Side-chain changes in a minibinder against RNA polymerase subunit Rpo11

The starting design is a helical minibinder of 90 residues, modelled against DNA-directed RNA polymerase subunit Rpo11 from Methanopyri. All structures and binding outcomes here are computed predictions, not measurements.

Target: MKLPEVEVVVKKYDKDEVLLELPGEDHTLCNLLRWALNRQDGIIATYRIEHPILGKEHKVDEERYVPPKMRIRAVDEDADAREALERAIEELLELVEEAKEEFSGALEEKES

Starting design: SVSKLYRLARKLAKKALDFYKDAKKKLKKSSSKSAKKLLKALEDFEKKSDKDFKDFDDDDDDDYKRFGRKLGDILKKIAILKYGALFLFS

The binder's first helix lies along the target helix running from Leu85 to Glu111. Binder Leu5, Leu8 and Leu12 cover target Leu85, Ile89 and Leu93, while binder Phe19 meets target Phe103. Alongside, binder Lys4 and Lys15 form salt bridges with target Glu86 and Glu97. The binder's fourth helix begins with backbone hydrogen bonds from Leu71 and Gly72 to Glu25 in a target loop, and ends near target Phe103 and Leu107. Each mutant is made from the running best binder and compared with it.

1. Binding to the target after changing serine 30 to histidine and glycine 72 to asparagine is predicted to fall sharply. Ser30 had hydrogen-bonded to target Glu111, and the Gly72 backbone to target Glu25. The mutant cannot be placed reliably, so there are no new contacts to show which change matters.

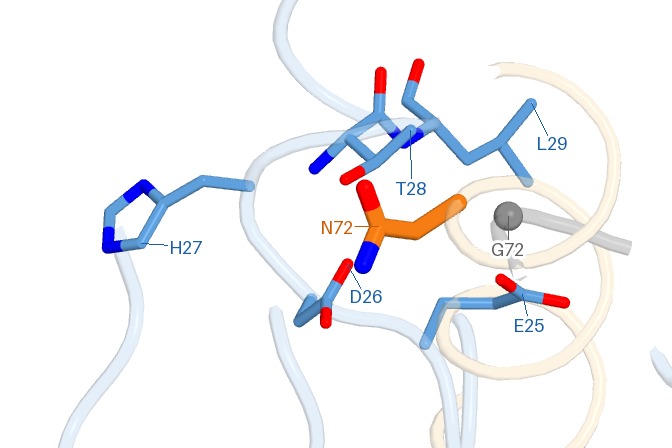
Glycine 72 (gray) to asparagine (orange), overlaid on the earlier pose near target Glu25 and Asp26 (blue). Throughout, dashed lines are the polar contacts of just the one model drawn; the discussion ignores those that don't recur across predictions.

2. The mutant with serine 1 to lysine and alanine 13 to valine has far weaker predicted binding than the running best. Ser1 only grazed target Tyr13 and Glu86, as Ala13 did target Pro4 and Val6. Such marginal contacts do not explain why no dependable complex emerges.

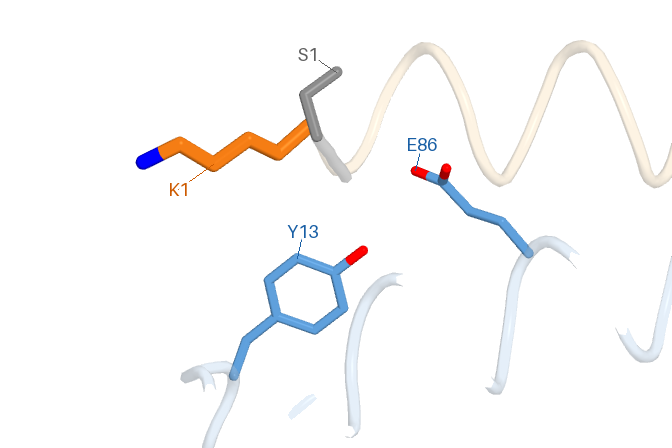
Serine 1 to lysine, beside target Tyr13 and Glu86.

3. Changing lysine 15 to tryptophan and serine 31 to asparagine is very unfavorable for predicted binding. Lys15 lay across target Leu93 and Val96 and paired with Glu97, while Ser31 brushed target Glu111. The new pose is uncertain, but a bulky ring may fit poorly at position 15.

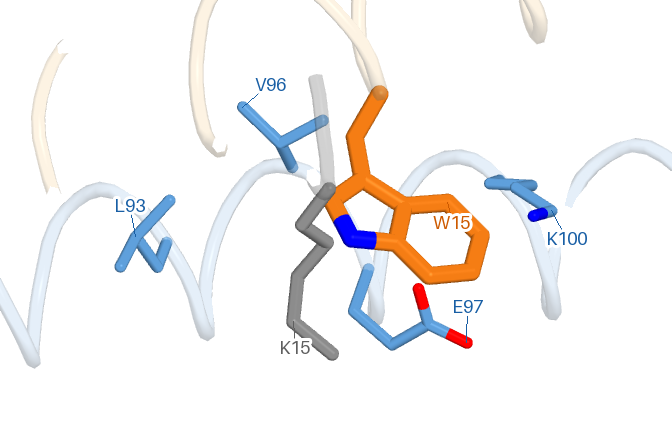
Lysine 15 to tryptophan, with target Leu93, Val96 and Glu97.

4. Modelled binding after lysine 4 to phenylalanine and alanine 85 to glycine is greatly reduced, with no clear docking position. Phenylalanine cannot keep the salt bridge to target Glu86, and glycine removes the methyl group that met target Phe103 and tends to loosen helices. Either could be responsible.

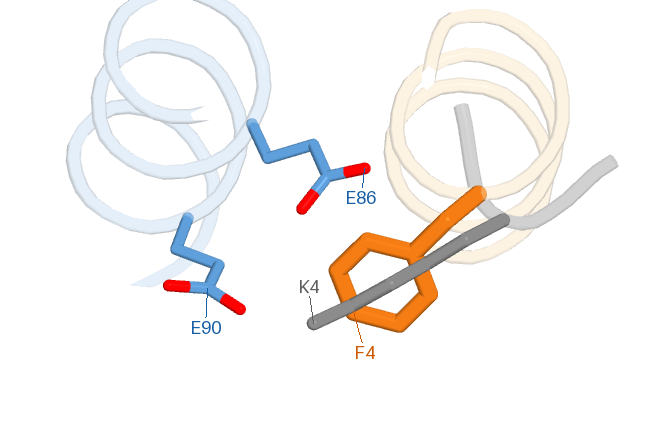
Lysine 4 to phenylalanine, overlaid on the earlier pose near target Glu86 and Glu90.

5. For the mutant with leucine 8 to glutamine and leucine 86 to valine, computed binding is much weaker. Leu8 rested against target Glu86, Ile89 and Glu90, whereas binder Leu86 hardly reached target Glu102. No trustworthy pose results, plausibly because a polar amide makes a poor cover for target Ile89.

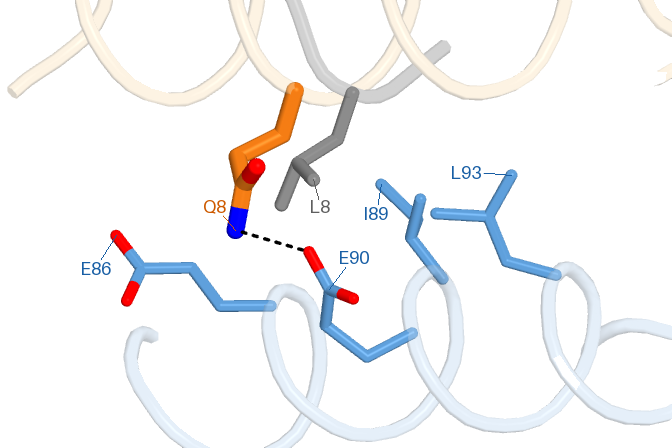
Leucine 8 to glutamine, among target Glu86, Ile89 and Glu90.

6. Changing glycine 72 to arginine and isoleucine 74 to leucine is predicted to be very unfavorable for binding. Gly72 bonded to target Glu25 and Ile74 touched target Pro4. A long arginine may crowd the target loop, although the mutant's placement is too uncertain to tell.

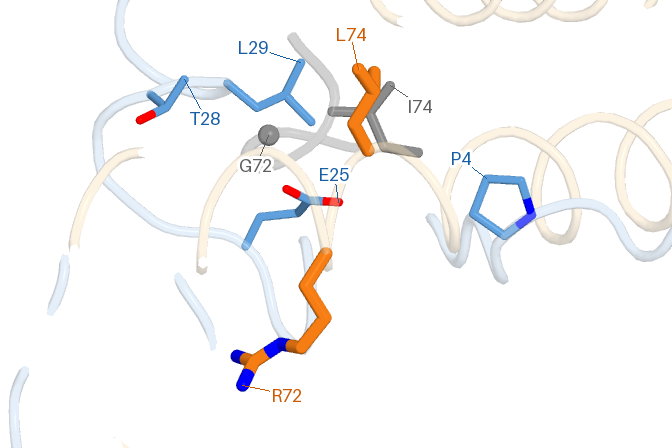
Glycine 72 to arginine and isoleucine 74 to leucine, overlaid on the earlier pose near target Pro4 and Glu25.

7. Predicted binding after serine 32 to aspartate and alanine 79 to leucine is improved. In a binder loop, Ser32 only skimmed target Lys110 and Glu111, but Asp32 settles against that lysine, perhaps drawn by its positive charge. Ala79 had no lasting contact, and Leu79 just reaches target Leu95. Binder Lys15 loses touch with target Val96. Neither change can be credited alone, and both carry forward in the new running best.

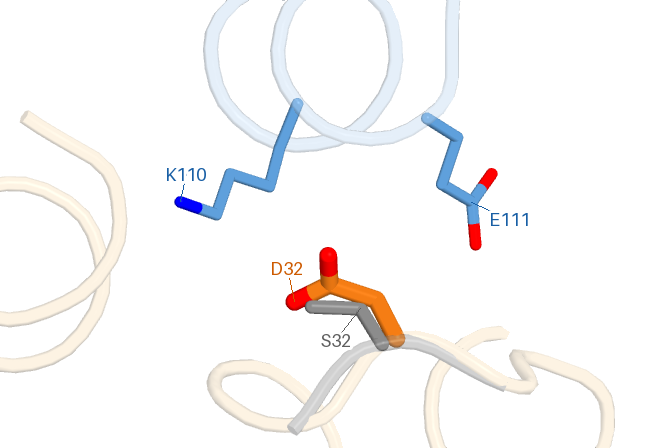
Serine 32 to aspartate, beside target Lys110 and Glu111.

8. The mutant with leucine 5 to glutamine and leucine 75 to glutamine is expected to bind far more weakly than the running best. These leucines met target Leu85 and Leu32, respectively. Making both polar probably sacrifices hydrophobic burial on both interface helices, and no convincing pose remains.

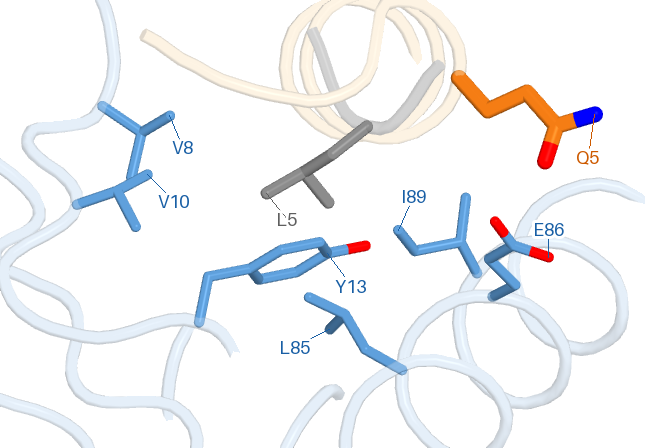
Leucine 5 to glutamine, with target Tyr13, Leu85 and Ile89.

9. Changing leucine 8 to asparagine and lysine 82 to isoleucine is strongly unfavorable for modelled binding, leaving the pose unresolved. Position 8 again turns polar opposite target Ile89. However, Lys82 lay against target Ala99 and paired with Glu102, so the missing salt bridge may also matter.

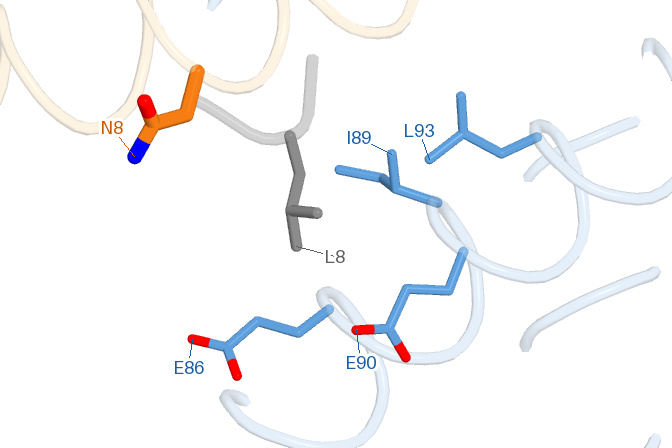
Leucine 8 to asparagine, overlaid on the earlier pose near target Glu86, Ile89 and Glu90.

10. Computed binding after aspartate 63 to tyrosine and lysine 65 to tyrosine is about unchanged. In the binder's third helix, Tyr63 leans on target Asp61, which Asp63 only grazed, while Tyr65 gives up faint contacts with target His58, Lys59 and Val60. This loop seems peripheral, and neither change is kept.

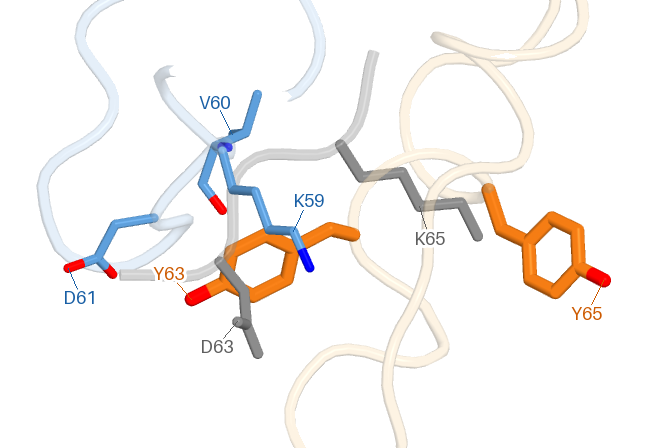
Aspartate 63 and lysine 65 to tyrosine near target Lys59, Val60 and Asp61, with the old binder overlaid on the new pose.

11. The mutant with alanine 9 to phenylalanine and glycine 72 to asparagine has stronger predicted binding than the running best. Ala9 scarcely reached target Val6 and Ile89, whereas Phe9 nestles among target Val6, Val8, Leu33 and Ile89, apparently filling a hydrophobic hollow. Asn72 keeps the backbone bond to target Glu25, adds a hydrogen bond to the target Gly24 backbone and touches Asp26. Elsewhere, binder Lys15 regains target Val96 as binder Ala16 loses it, binder Lys26 bonds to target Ser104, and binder Leu75 meets target Leu29. Asn72 also appeared in mutant 1, so it is no guarantee of improvement, and its share here is unknown. Both changes carry forward.

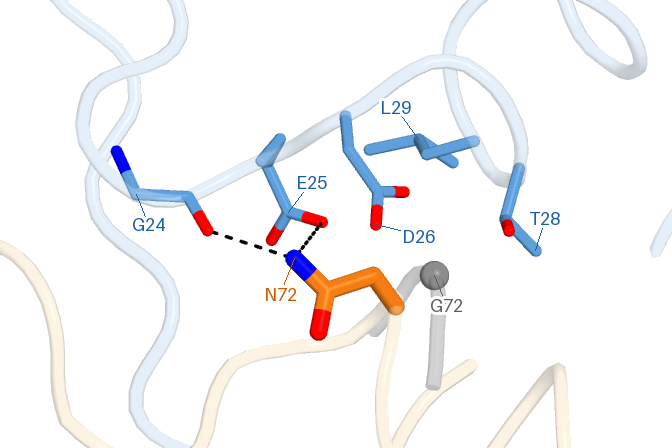
Glycine 72 to asparagine, beside target Gly24, Glu25 and Asp26.

12. Changing leucine 5 to isoleucine and phenylalanine 19 to tryptophan is very unfavorable for predicted binding. Ile5 retains target Tyr13 and Leu85 and adds Glu86 and Ile89. Trp19 meets target Ala99, Lys100 and Phe103 as before, but binder Phe89 loses target Phe103. The larger ring may disturb how the binder's helices share that residue.

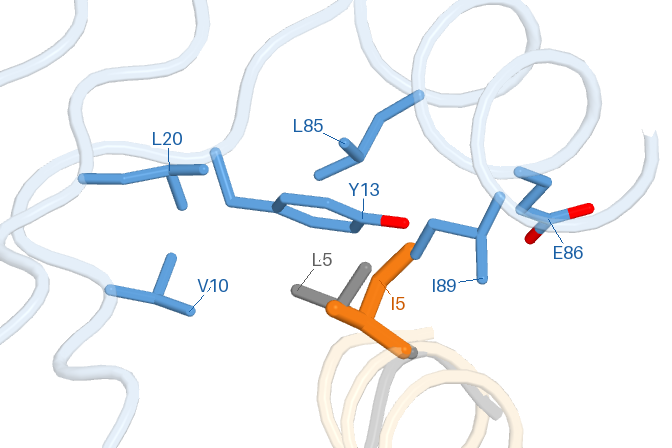
Leucine 5 to isoleucine, with target Tyr13, Leu85, Glu86 and Ile89.

13. Modelled binding after phenylalanine 19 to glutamate and isoleucine 74 to tyrosine is greatly reduced, and no reliable pose emerges. Glutamate puts a charge where a ring covered target Ala99 and Phe103, which is probably costly. Replacing Ile74, which touched target Met1, may contribute.

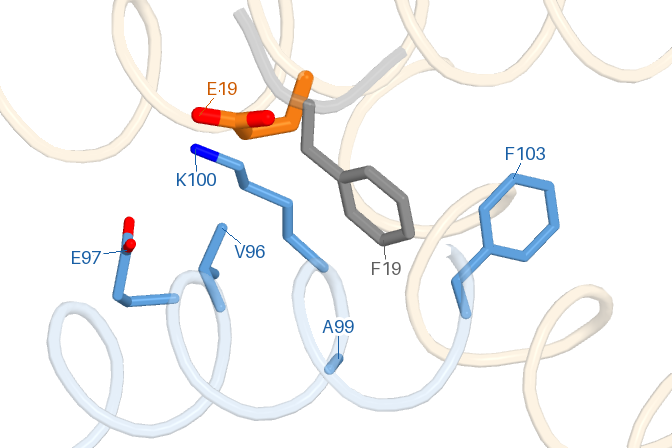
Phenylalanine 19 to glutamate, facing target Ala99, Lys100 and Phe103.

14. For the mutant with leucine 5 to isoleucine and leucine 17 to alanine, predicted binding is on par with the running best. Ile5 repeats its contacts from mutant 12, while Ala17 largely withdraws from target Met1 and Leu3. Isoleucine thus seems tolerable, which points to Trp19 as the likelier problem in that earlier mutant. Neither change is kept.

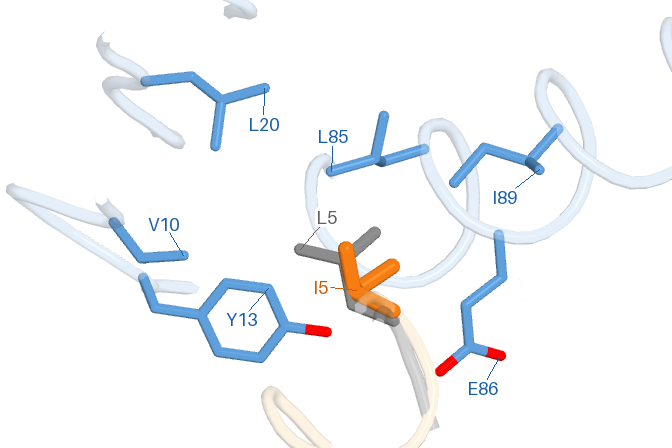
Leucine 5 to isoleucine, among target Val10, Tyr13, Leu20 and Leu85.

15. Changing lysine 70 to isoleucine and leucine 71 to aspartate is strongly unfavorable for computed binding. Ile70 loses contact with target Glu5 and the salt bridge to Glu7. Leu71 had covered target Val6 and Leu29, whereas Asp71 brings a negative charge close to target Glu25. The binder shifts, possibly through repulsion, and its Asn72 loses the backbone bond to that glutamate.

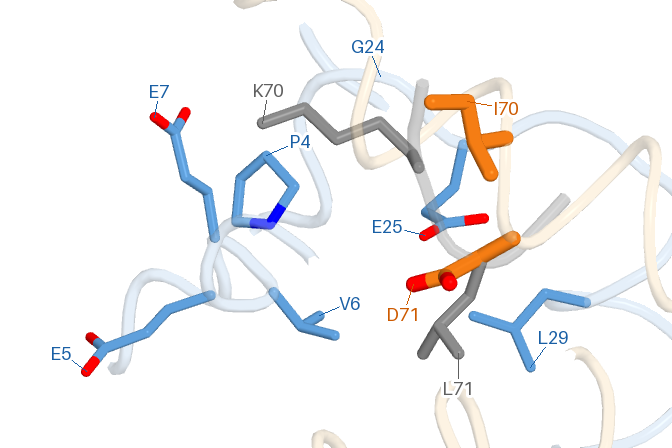
Lysine 70 to isoleucine and leucine 71 to aspartate, with target Val6, Glu7, Glu25 and Leu29.

16. Predicted binding after lysine 15 to valine and aspartate 55 to tyrosine is essentially unchanged. Val15 keeps target Leu93 but gives up Val96 and the Glu97 salt bridge, suggesting that this bridge is dispensable. Position 55, previously without a stable partner, now brushes target His58. The running best stays.

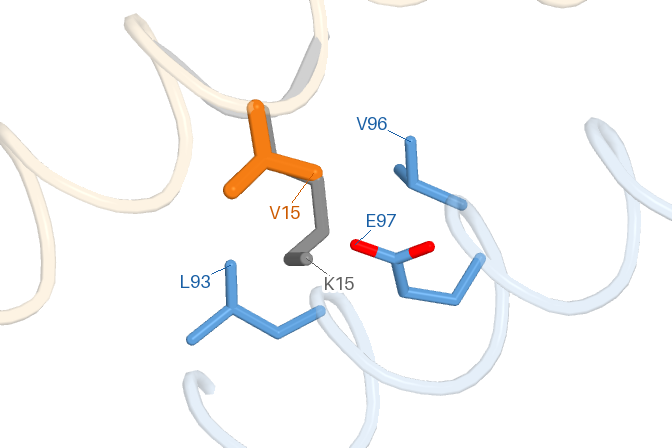
Lysine 15 to valine, beside target Leu93, Val96 and Glu97.

17. The mutant with lysine 15 to tyrosine and lysine 26 to threonine has weaker modelled binding than the running best. Tyr15 lies over target Leu93, Val96 and Glu97 without a salt bridge, and Thr26 trades a hydrogen bond to target Ser104 for contact with Leu107. Binder Leu71 also loses target Val6. The cost could come from the lost hydrogen bond or, as in mutant 3, from a ring at position 15.

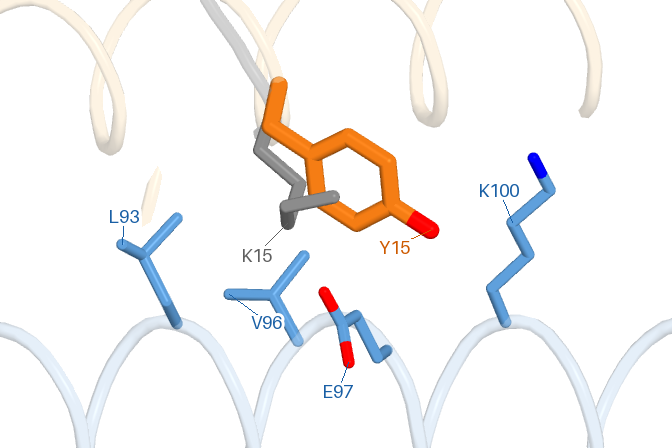
Lysine 15 to tyrosine, with target Leu93, Val96, Glu97 and Lys100.

18. Changing leucine 71 to asparagine and leucine 81 to methionine is very unfavorable for predicted binding. Asn71 loses target Val6, Leu29 and the backbone bond to Glu25, Met81 only grazes target Phe103, and the binder moves. Together with mutant 15, this suggests that position 71 needs a hydrophobic side chain, and that being uncharged is not enough.

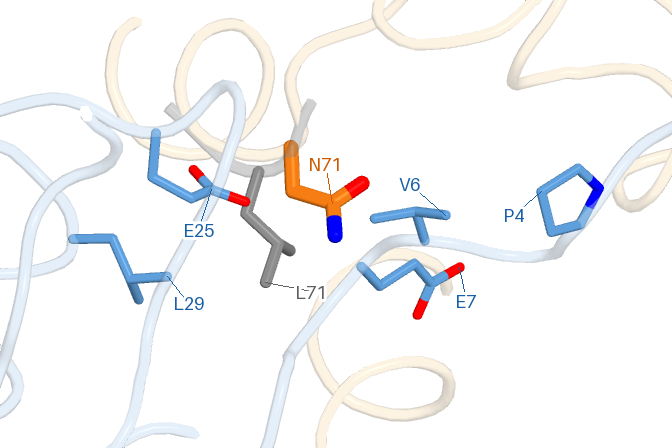
Leucine 71 to asparagine, near target Val6, Glu25 and Leu29.

19. Computed binding after leucine 8 to phenylalanine and alanine 85 to methionine is greatly reduced. Both keep their old neighbors, with Phe8 adding target Glu90 and Met85 adding target Glu102 and Ala106. Yet binder Leu5 loses target Tyr13, binder Leu71 its bond to target Glu25, and binder Phe89 its contact with target Phe103. Extra bulk may wedge the surfaces apart.

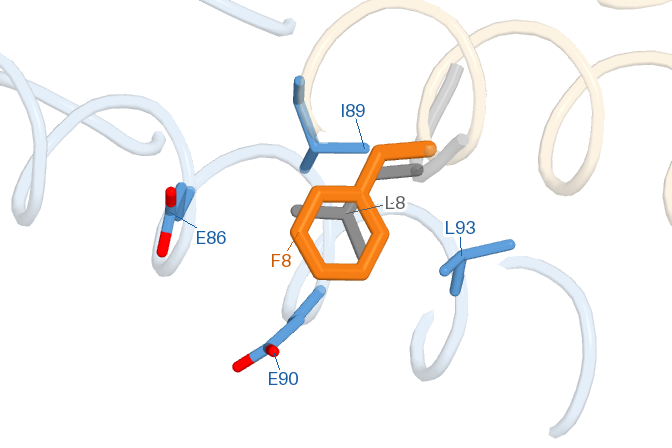
Leucine 8 to phenylalanine, among target Glu86, Ile89 and Glu90.

The best design overall is mutant 11, which combines alanine 9 to phenylalanine, serine 32 to aspartate, glycine 72 to asparagine and alanine 79 to leucine. Its predicted binding is far better than that of the starting design, and its interface is modelled with confidence.

Final design: SVSKLYRLFRKLAKKALDFYKDAKKKLKKSSDKSAKKLLKALEDFEKKSDKDFKDFDDDDDDDYKRFGRKLNDILKKILILKYGALFLFS

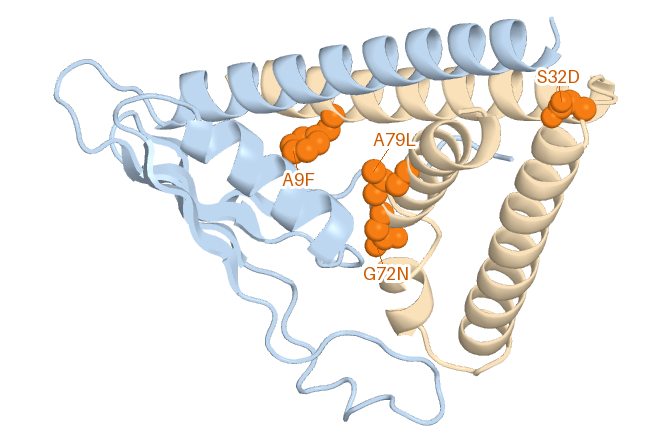
The final complex, with the target pale blue, the binder pale orange and the changed side chains as orange spheres.

Against this target, the predictions favor a closely fitted hydrophobic face. On the binder's first helix, that means leucine or isoleucine at 5, leucine at 8, phenylalanine at 9 reaching toward target Leu33, and phenylalanine at 19 against target Phe103. On the fourth helix, it means leucines at 71 and 75 near target Leu29, with Leu81, a small Ala85 and Phe89 gathered around target Phe103.

At the edges, they favor complementary polar groups: binder Asn72 at the target's Gly24 to Asp26 loop, binder Asp32 beside target Lys110, and binder lysines 4, 70 and 82 opposite target glutamates. Because the changes came in pairs, these individual preferences remain inferences. The predictions argue against polar or charged residues at binder positions 5, 8, 19, 71 and 75, and against extra bulk at 8, 15, 19 and 85, even where it adds local contacts.